Designing a minibinder for L-threonylcarbamoyladenylate synthase

The target, L-threonylcarbamoyladenylate synthase from Mycoplasmatota, possibly one domain of it: MINWEKLWLVETDTVCGIGCFFNDCNLDDLYAAKNRNKEKKIMILVGSIQQAESFKQWNKQASKWAKINWPGAHSIIVNNQGFRMPNSEKLCNFLLKNGPMYLTSANISGEPTLSLKQAKKVFKNISNFVKIEPENITNNPSSIYDLNKKIFYR

The starting 66-residue binder: METAIRNYPKHRDELAERLRSEGASREEIRAALREFKRDYRDILEAVLRQRFPKDQAEIEEVLRRL

Structure prediction before any mutation:
Amino acid sequence: MINWEKLWLVETDTVCGIGCFFNDCNLDDLYAAKNRNKEKKIMILVGSIQQAESFKQWNKQASKWAKINWPGAHSIIVNNQGFRMPNSEKLCNFLLKNGPMYLTSANISGEPTLSLKQAKKVFKNISNFVKIEPENITNNPSSIYDLNKKIFYR
Amino acid sequence: METAIRNYPKHRDELAERLRSEGASREEIRAALREFKRDYRDILEAVLRQRFPKDQAEIEEVLRRL
């Protein structure tokens, strides 16, 4: 049984996301809502580099990389966990106030990405929403760099 | 590359404000900002060379804009 009340639909500077707060959710609910393979990890969005620095996976090299690329449409994987600080002051402030958030694209796995308006129609049981500055939305996914392997996945 | 140019003054200014709020002197802040700029340029160059290893002229142009 999915606990829908801790799930959020969130506009981002890239694509619209579905997620839950790192410290206040059961990831099984997110995986089930999206019909996502549990072997696929989910990015953690942070509102600042300092917020990312609190994670056990994080290291100094990641912080140096982040000062170049964040805020921005550039995700980093550090010790098998993905992180991103979005290019949206509203979203970053939301994350600083409420904590970091697991977030993945707001679509059923294998299907095209959705706008917030479309995502509300697909995920009807979710009543928590974040809207951001419309001029910051690109509708293009972030790049992904793996710090440990030193490769770009996209 | 535009992300890095945009982000430099943002992080520079945040560092300066944090140090000022912690009571750092003007000289301490100035020294910290020089070190920040040097470190930022070195890291950006390494990132650009990793991603664009054969584009030396473009890398130098981006670094010049800092």

The target site includes a helix bearing K64, W65, K67 and I68, a loop containing W70 and P71, and strands carrying Y145 and F152. The binder's first helix meets the target's helix and loop, while its second runs across target I68 toward the strands. All structures and outcomes here are computed predictions, not measurements. Each variant is compared with the parent sequence, the best design so far, and replacements are always in the binder.

1. What does Y40->Q + I43->L do in the second helix? Predicted binding is reduced, and the parent sequence stays. Both original residues rest against target I68; Y40 also hydrogen-bonds to target K67's backbone, and I43 touches target K64. The variant has no reliable placement, perhaps because glutamine covers less nonpolar surface than a ring.

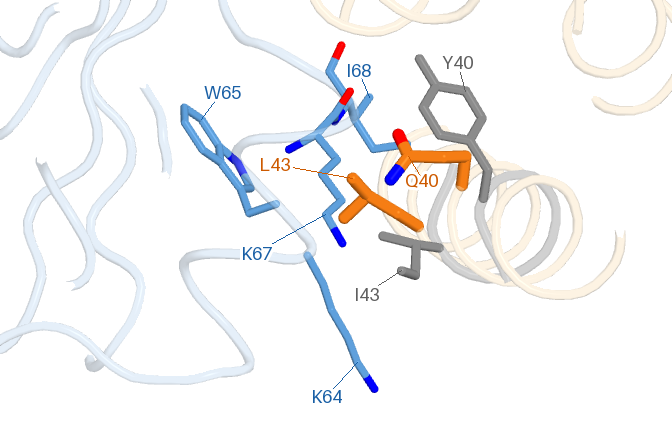
Y40->Q + I43->L on the parent's pose near target K64, W65, K67 and I68, with old side chains gray, new ones orange and target residues blue. These views use one predicted model apiece and draw its polar contacts as dashes; the text follows the consensus of the predictions, so the two can differ.

2. How does A4->D + Y40->E fare? It comes out behind in the prediction and is dropped. Binder A4 grazes target I68 and Y40 lies against it, so two acids would flank a hydrophobic side chain. That may explain the uncertain docking.

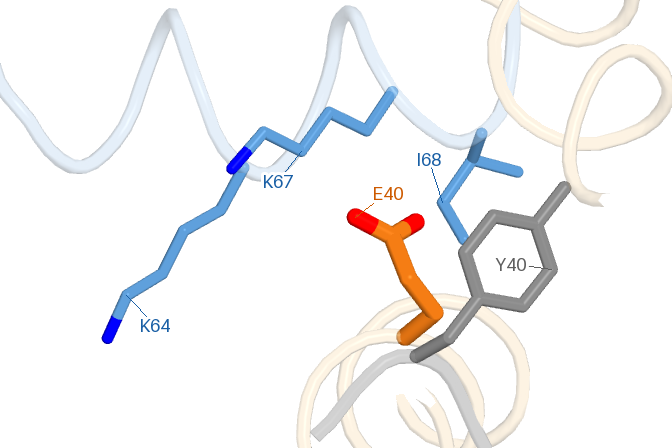
Y40->E on the parent's pose, with target K64, K67 and I68.

3. What about A4->P + A24->K? Computed binding goes up, and both replacements carry forward. Binder P4 settles against target I68, which alanine only brushed. Proline adds nonpolar surface and is often tolerated near a helix's start. It is the likelier contributor, since loop position 24 makes no lasting target contact either way.

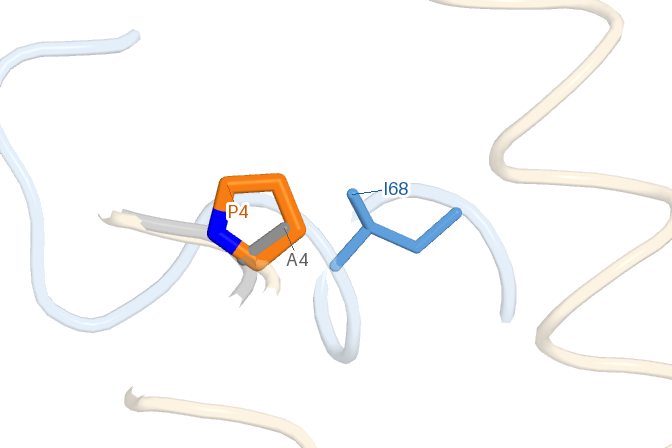
A4->P beside target I68.

4. What follows from N7->E + Y40->F? The modelled interaction gets much weaker, so neither is kept. Binder N7 hydrogen-bonds to the backbone of target I68 and W70, while Y40 now leans on target K67 and I68. No dependable pose emerges. Unlike asparagine's amide, glutamate's carboxylate cannot donate hydrogen bonds, a possible cause.

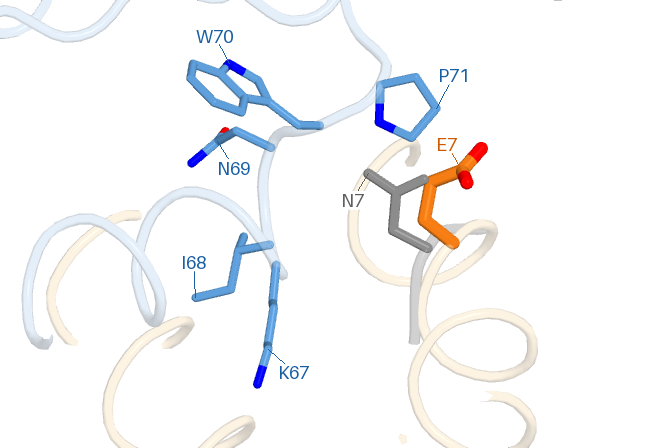
N7->E on the parent's pose, with target K67 through P71.

5. Where does P4->S + Q50->M land? It scores far below the parent sequence in the prediction and is set aside. Serine gives up the proline ring that meets target I68. Methionine lacks the amide with which binder Q50 hydrogen-bonds to target Y145 and the K150 backbone. Either loss could leave the placement unresolved.

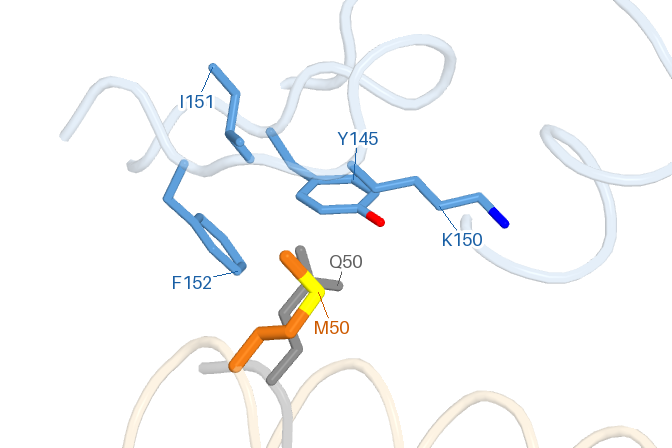
Q50->M near target Y145, K150, I151 and F152.

6. What happens with I43->M + V47->L in the second helix? Predicted binding is greatly improved, making this the parent sequence. Binder M43 keeps isoleucine's contacts with target K64 and I68. Where V47 only skimmed target W65 and I68, the longer L47 nestles against target W65 and Y145, plausibly filling space between the rings. Binder R51 gains a hydrogen bond to target R154's backbone, while Q50 loses touch with target Y145.

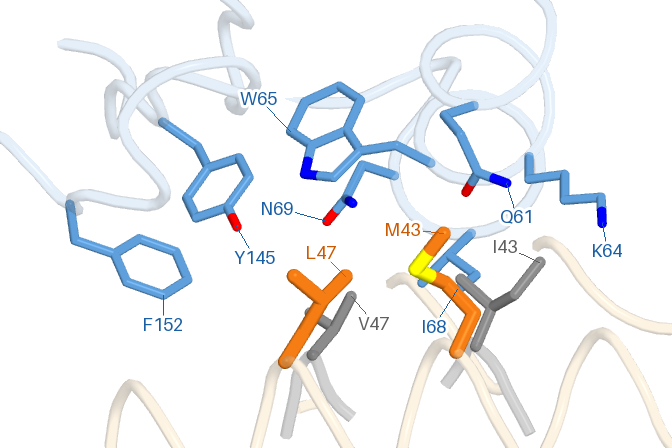
I43->M + V47->L among target residues including K64, W65, I68 and Y145.

7. How does R6->P + M43->F compare? Computed binding goes down sharply, and the variant is discarded without a trustworthy pose. Proline cannot supply binder R6's hydrogen bond to target P71's backbone and may distort the first helix. Phenylalanine may also fit less easily than flexible methionine against target K64 and I68.

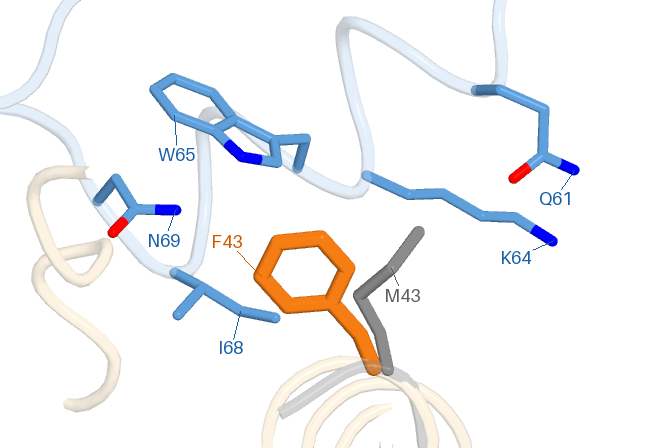
M43->F on the parent's pose near target K64, W65 and I68.

8. And R6->A + L44->F? This pair falls far behind in the prediction and is not retained. Alanine removes the side chain that reaches target P71's backbone, while a ring at binder position 44 could crowd target I68, where leucine sits. The docking is too uncertain to separate these explanations.

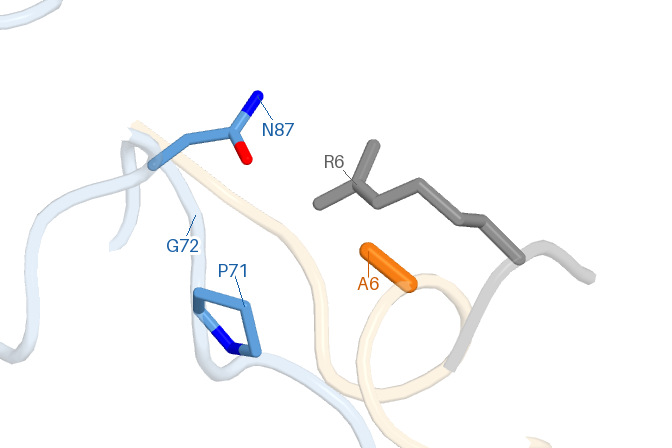
R6->A on the parent's pose, with target P71, G72 and N87.

9. What comes of Y40->F + A46->M? The modelled interaction gets stronger, and both join the parent sequence. Binder F40 preserves tyrosine's packing against target K67 and I68, so the hydroxyl appears dispensable. M46 just reaches target Y145, where alanine had no consistent contact. Binder F36 now meets target K67, and D39 forms a salt bridge with target K64. Phenylalanine's acceptance here casts suspicion on N7->E in variant 4.

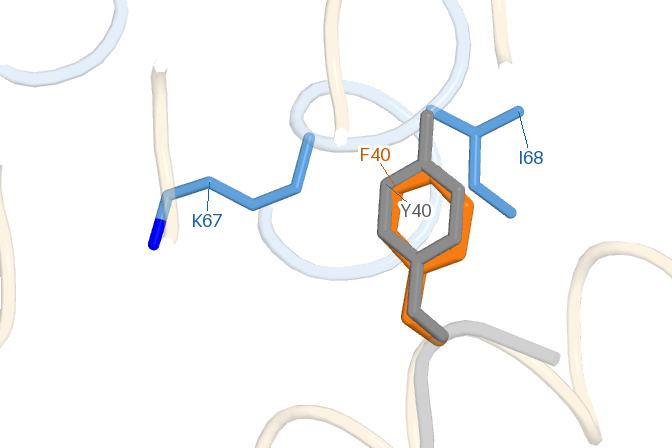
Y40->F beside target K67 and I68.

10. What is the effect of F36->Y + D39->Y? Predicted binding is greatly reduced, and the parent sequence stands. The binder adopts a different pose, abandoning these positions' contacts with target K67 and K64. Y36 meets target I2 and A32, and Y39 meets target W4, A33, F123 and N125, each also making a backbone hydrogen bond. Losing the salt bridge may encourage the move.

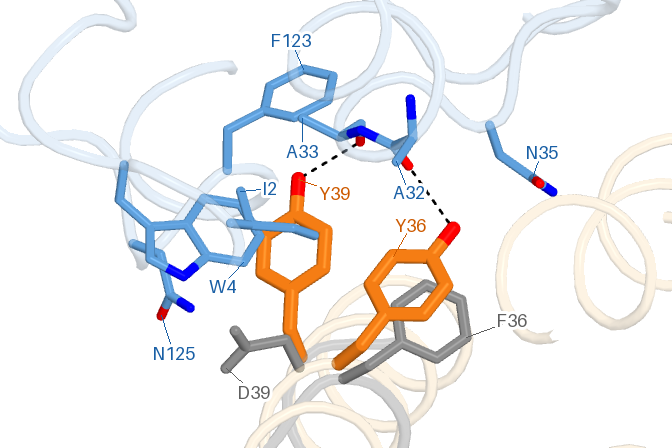
F36->Y + D39->Y with the old binder laid onto the new pose, near target I2, W4, A32, A33, F123 and N125.

11. How does P4->R + H11->F do in the first helix? Its computed binding is far below the parent's, so it goes no further. Binder H11 rests on target K67 and hydrogen-bonds to target W70's backbone, which phenylalanine's ring cannot do. Arginine also brings charge to where P4 meets target I68. Either could account for the unsettled placement.

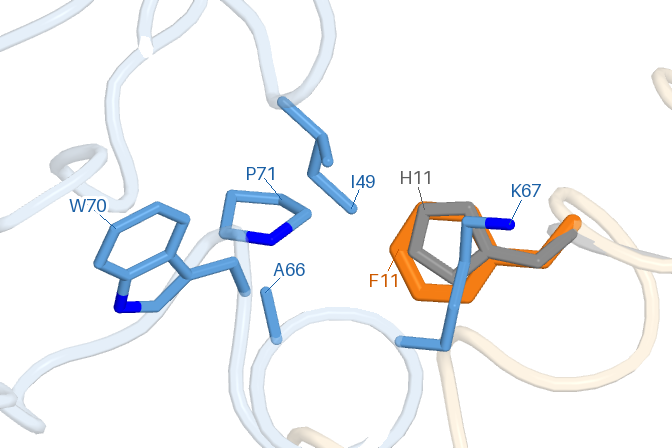
H11->F on the parent's pose near target K67, W70 and P71.

12. What results from N7->V + K10->Q + H11->F + R51->D? The modelled interaction gets far weaker, and all four are dropped. Valine and phenylalanine cannot reproduce the side-chain hydrogen bonds to target I68 and W70. Binder K10's contact with target P71 and R51's with target F152 and R154 are also at stake. With no credible pose, no single cause stands out.

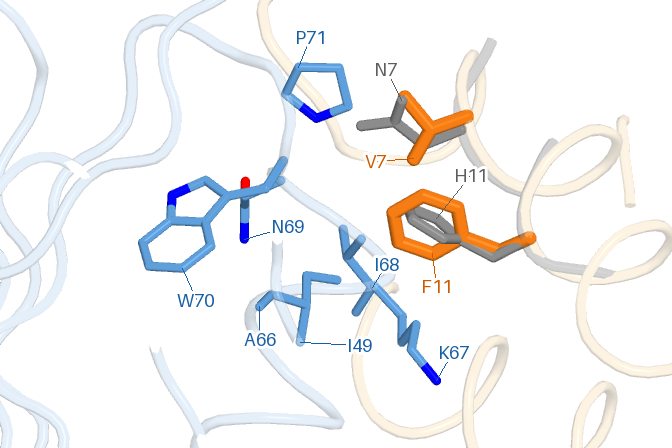
N7->V + H11->F on the parent's pose near target K67 through P71.

13. What does H11->E + Q50->D + R51->G + E58->D bring? Computed binding drops steeply, and the parent sequence remains. Binder H11, Q50 and R51 hydrogen-bond to the backbone at target W70, K150 and R154 respectively, and the last two touch target F152. Acids and glycine are probably poor substitutes, and the docking becomes unreliable. Binder E58 has no regular target contact.

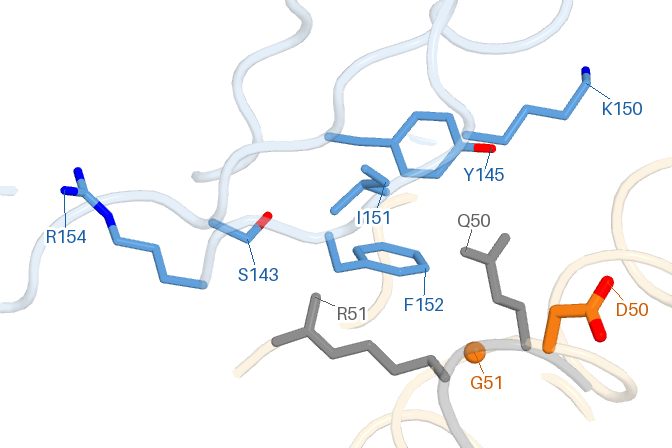
Q50->D + R51->G on the parent's pose near target Y145, K150, F152 and R154.

14. How does R26->E + K37->R + Q50->L + K54->D turn out? It comes out ahead in the prediction, and all four carry forward. Binder L50 trades glutamine's hydrogen bond to target K150 for packing against target Y145 as well as F152, a natural setting for leucine. The other three make no sustained target contact before or after, though they could contribute indirectly.

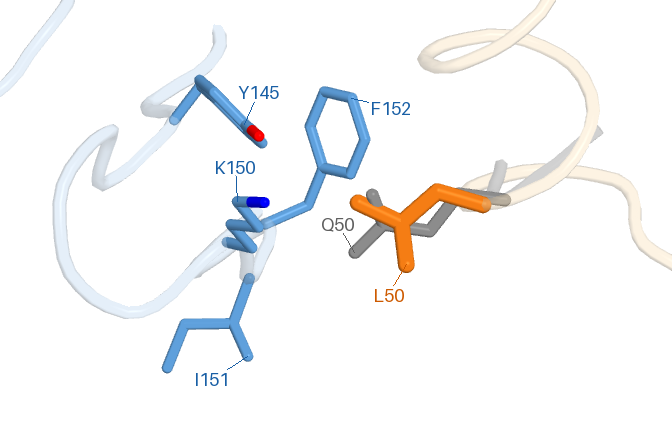
Q50->L with target Y145, K150, I151 and F152.

15. What about R6->E + M43->E + L47->E + R51->E? Predicted binding is heavily reduced, and the variant is rejected, lacking a convincing pose. Binder M43 and L47 cover target W65 and its neighbors, where burying charge would likely be costly. Glutamate also cannot donate the arginines' hydrogen bonds to the backbone of target P71 and R154.

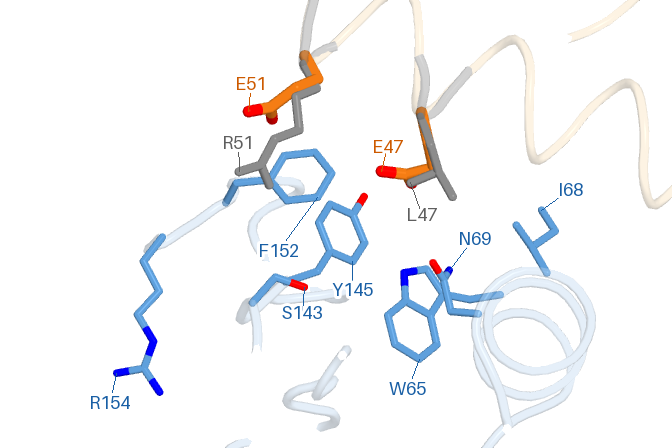
L47->E + R51->E on the parent's pose near target W65, Y145, F152 and R154.

16. What happens with N7->D + L50->M? The variant comes out far behind in the prediction and is not adopted. Aspartate matches asparagine's size but lacks its hydrogen-bond donor, and binder N7 bonds to the backbone of target I68, W70 and P71. Methionine might also fit target Y145 and F152 less well than leucine. The uncertain placement leaves both explanations open.

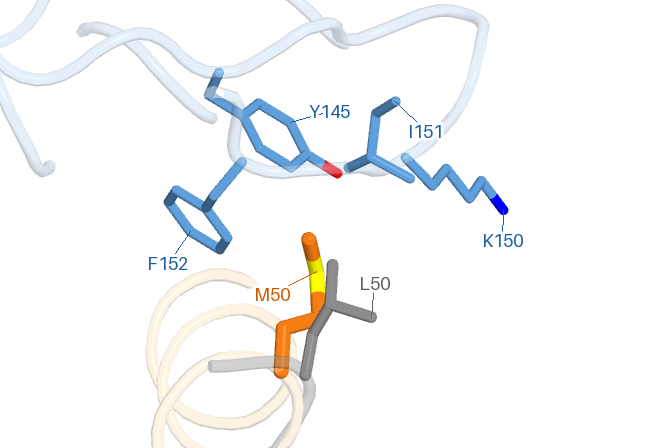
L50->M on the parent's pose near target Y145, K150, I151 and F152.

The best design is variant 14, with a confidently modelled interface and predicted binding far above the start: METPIRNYPKHRDELAERLRSEGKSEEEIRAALREFRRDFRDMLEMLLRLRFPDDQAEIEEVLRRL

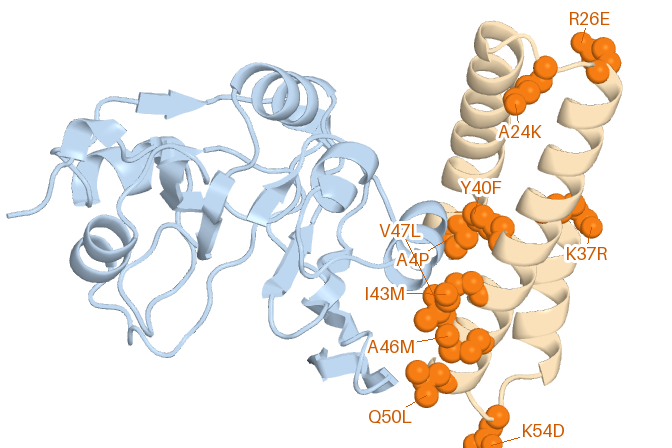
The whole final complex, with the target pale blue, the binder pale orange and side chains that differ from the start as orange spheres.

What does this target want from a binder? The predictions favor nonpolar side chains across its helix and strands: binder P4, F40, M43 and L44 around target I68, L47 against target W65 and Y145, and L50 against target Y145 and F152. Alongside, binder F36 meets target K67 and acidic D39 pairs with target K64.

They also favor keeping hydrogen-bond donors: binder R6, N7 and H11 for the target backbone from I68 to P71, and R51 for that of target R154. Binder T3 and K10 add contacts with target H74 and P71 respectively.

The predictions argue against removing those donors, putting acids on the nonpolar face, or introducing aromatic rings at binder positions 39, 43 and 44. Hydrophobicity alone is no guarantee, as both variants with methionine at position 50 fall behind. Every variant combines replacements, so these preferences for individual positions remain inferences.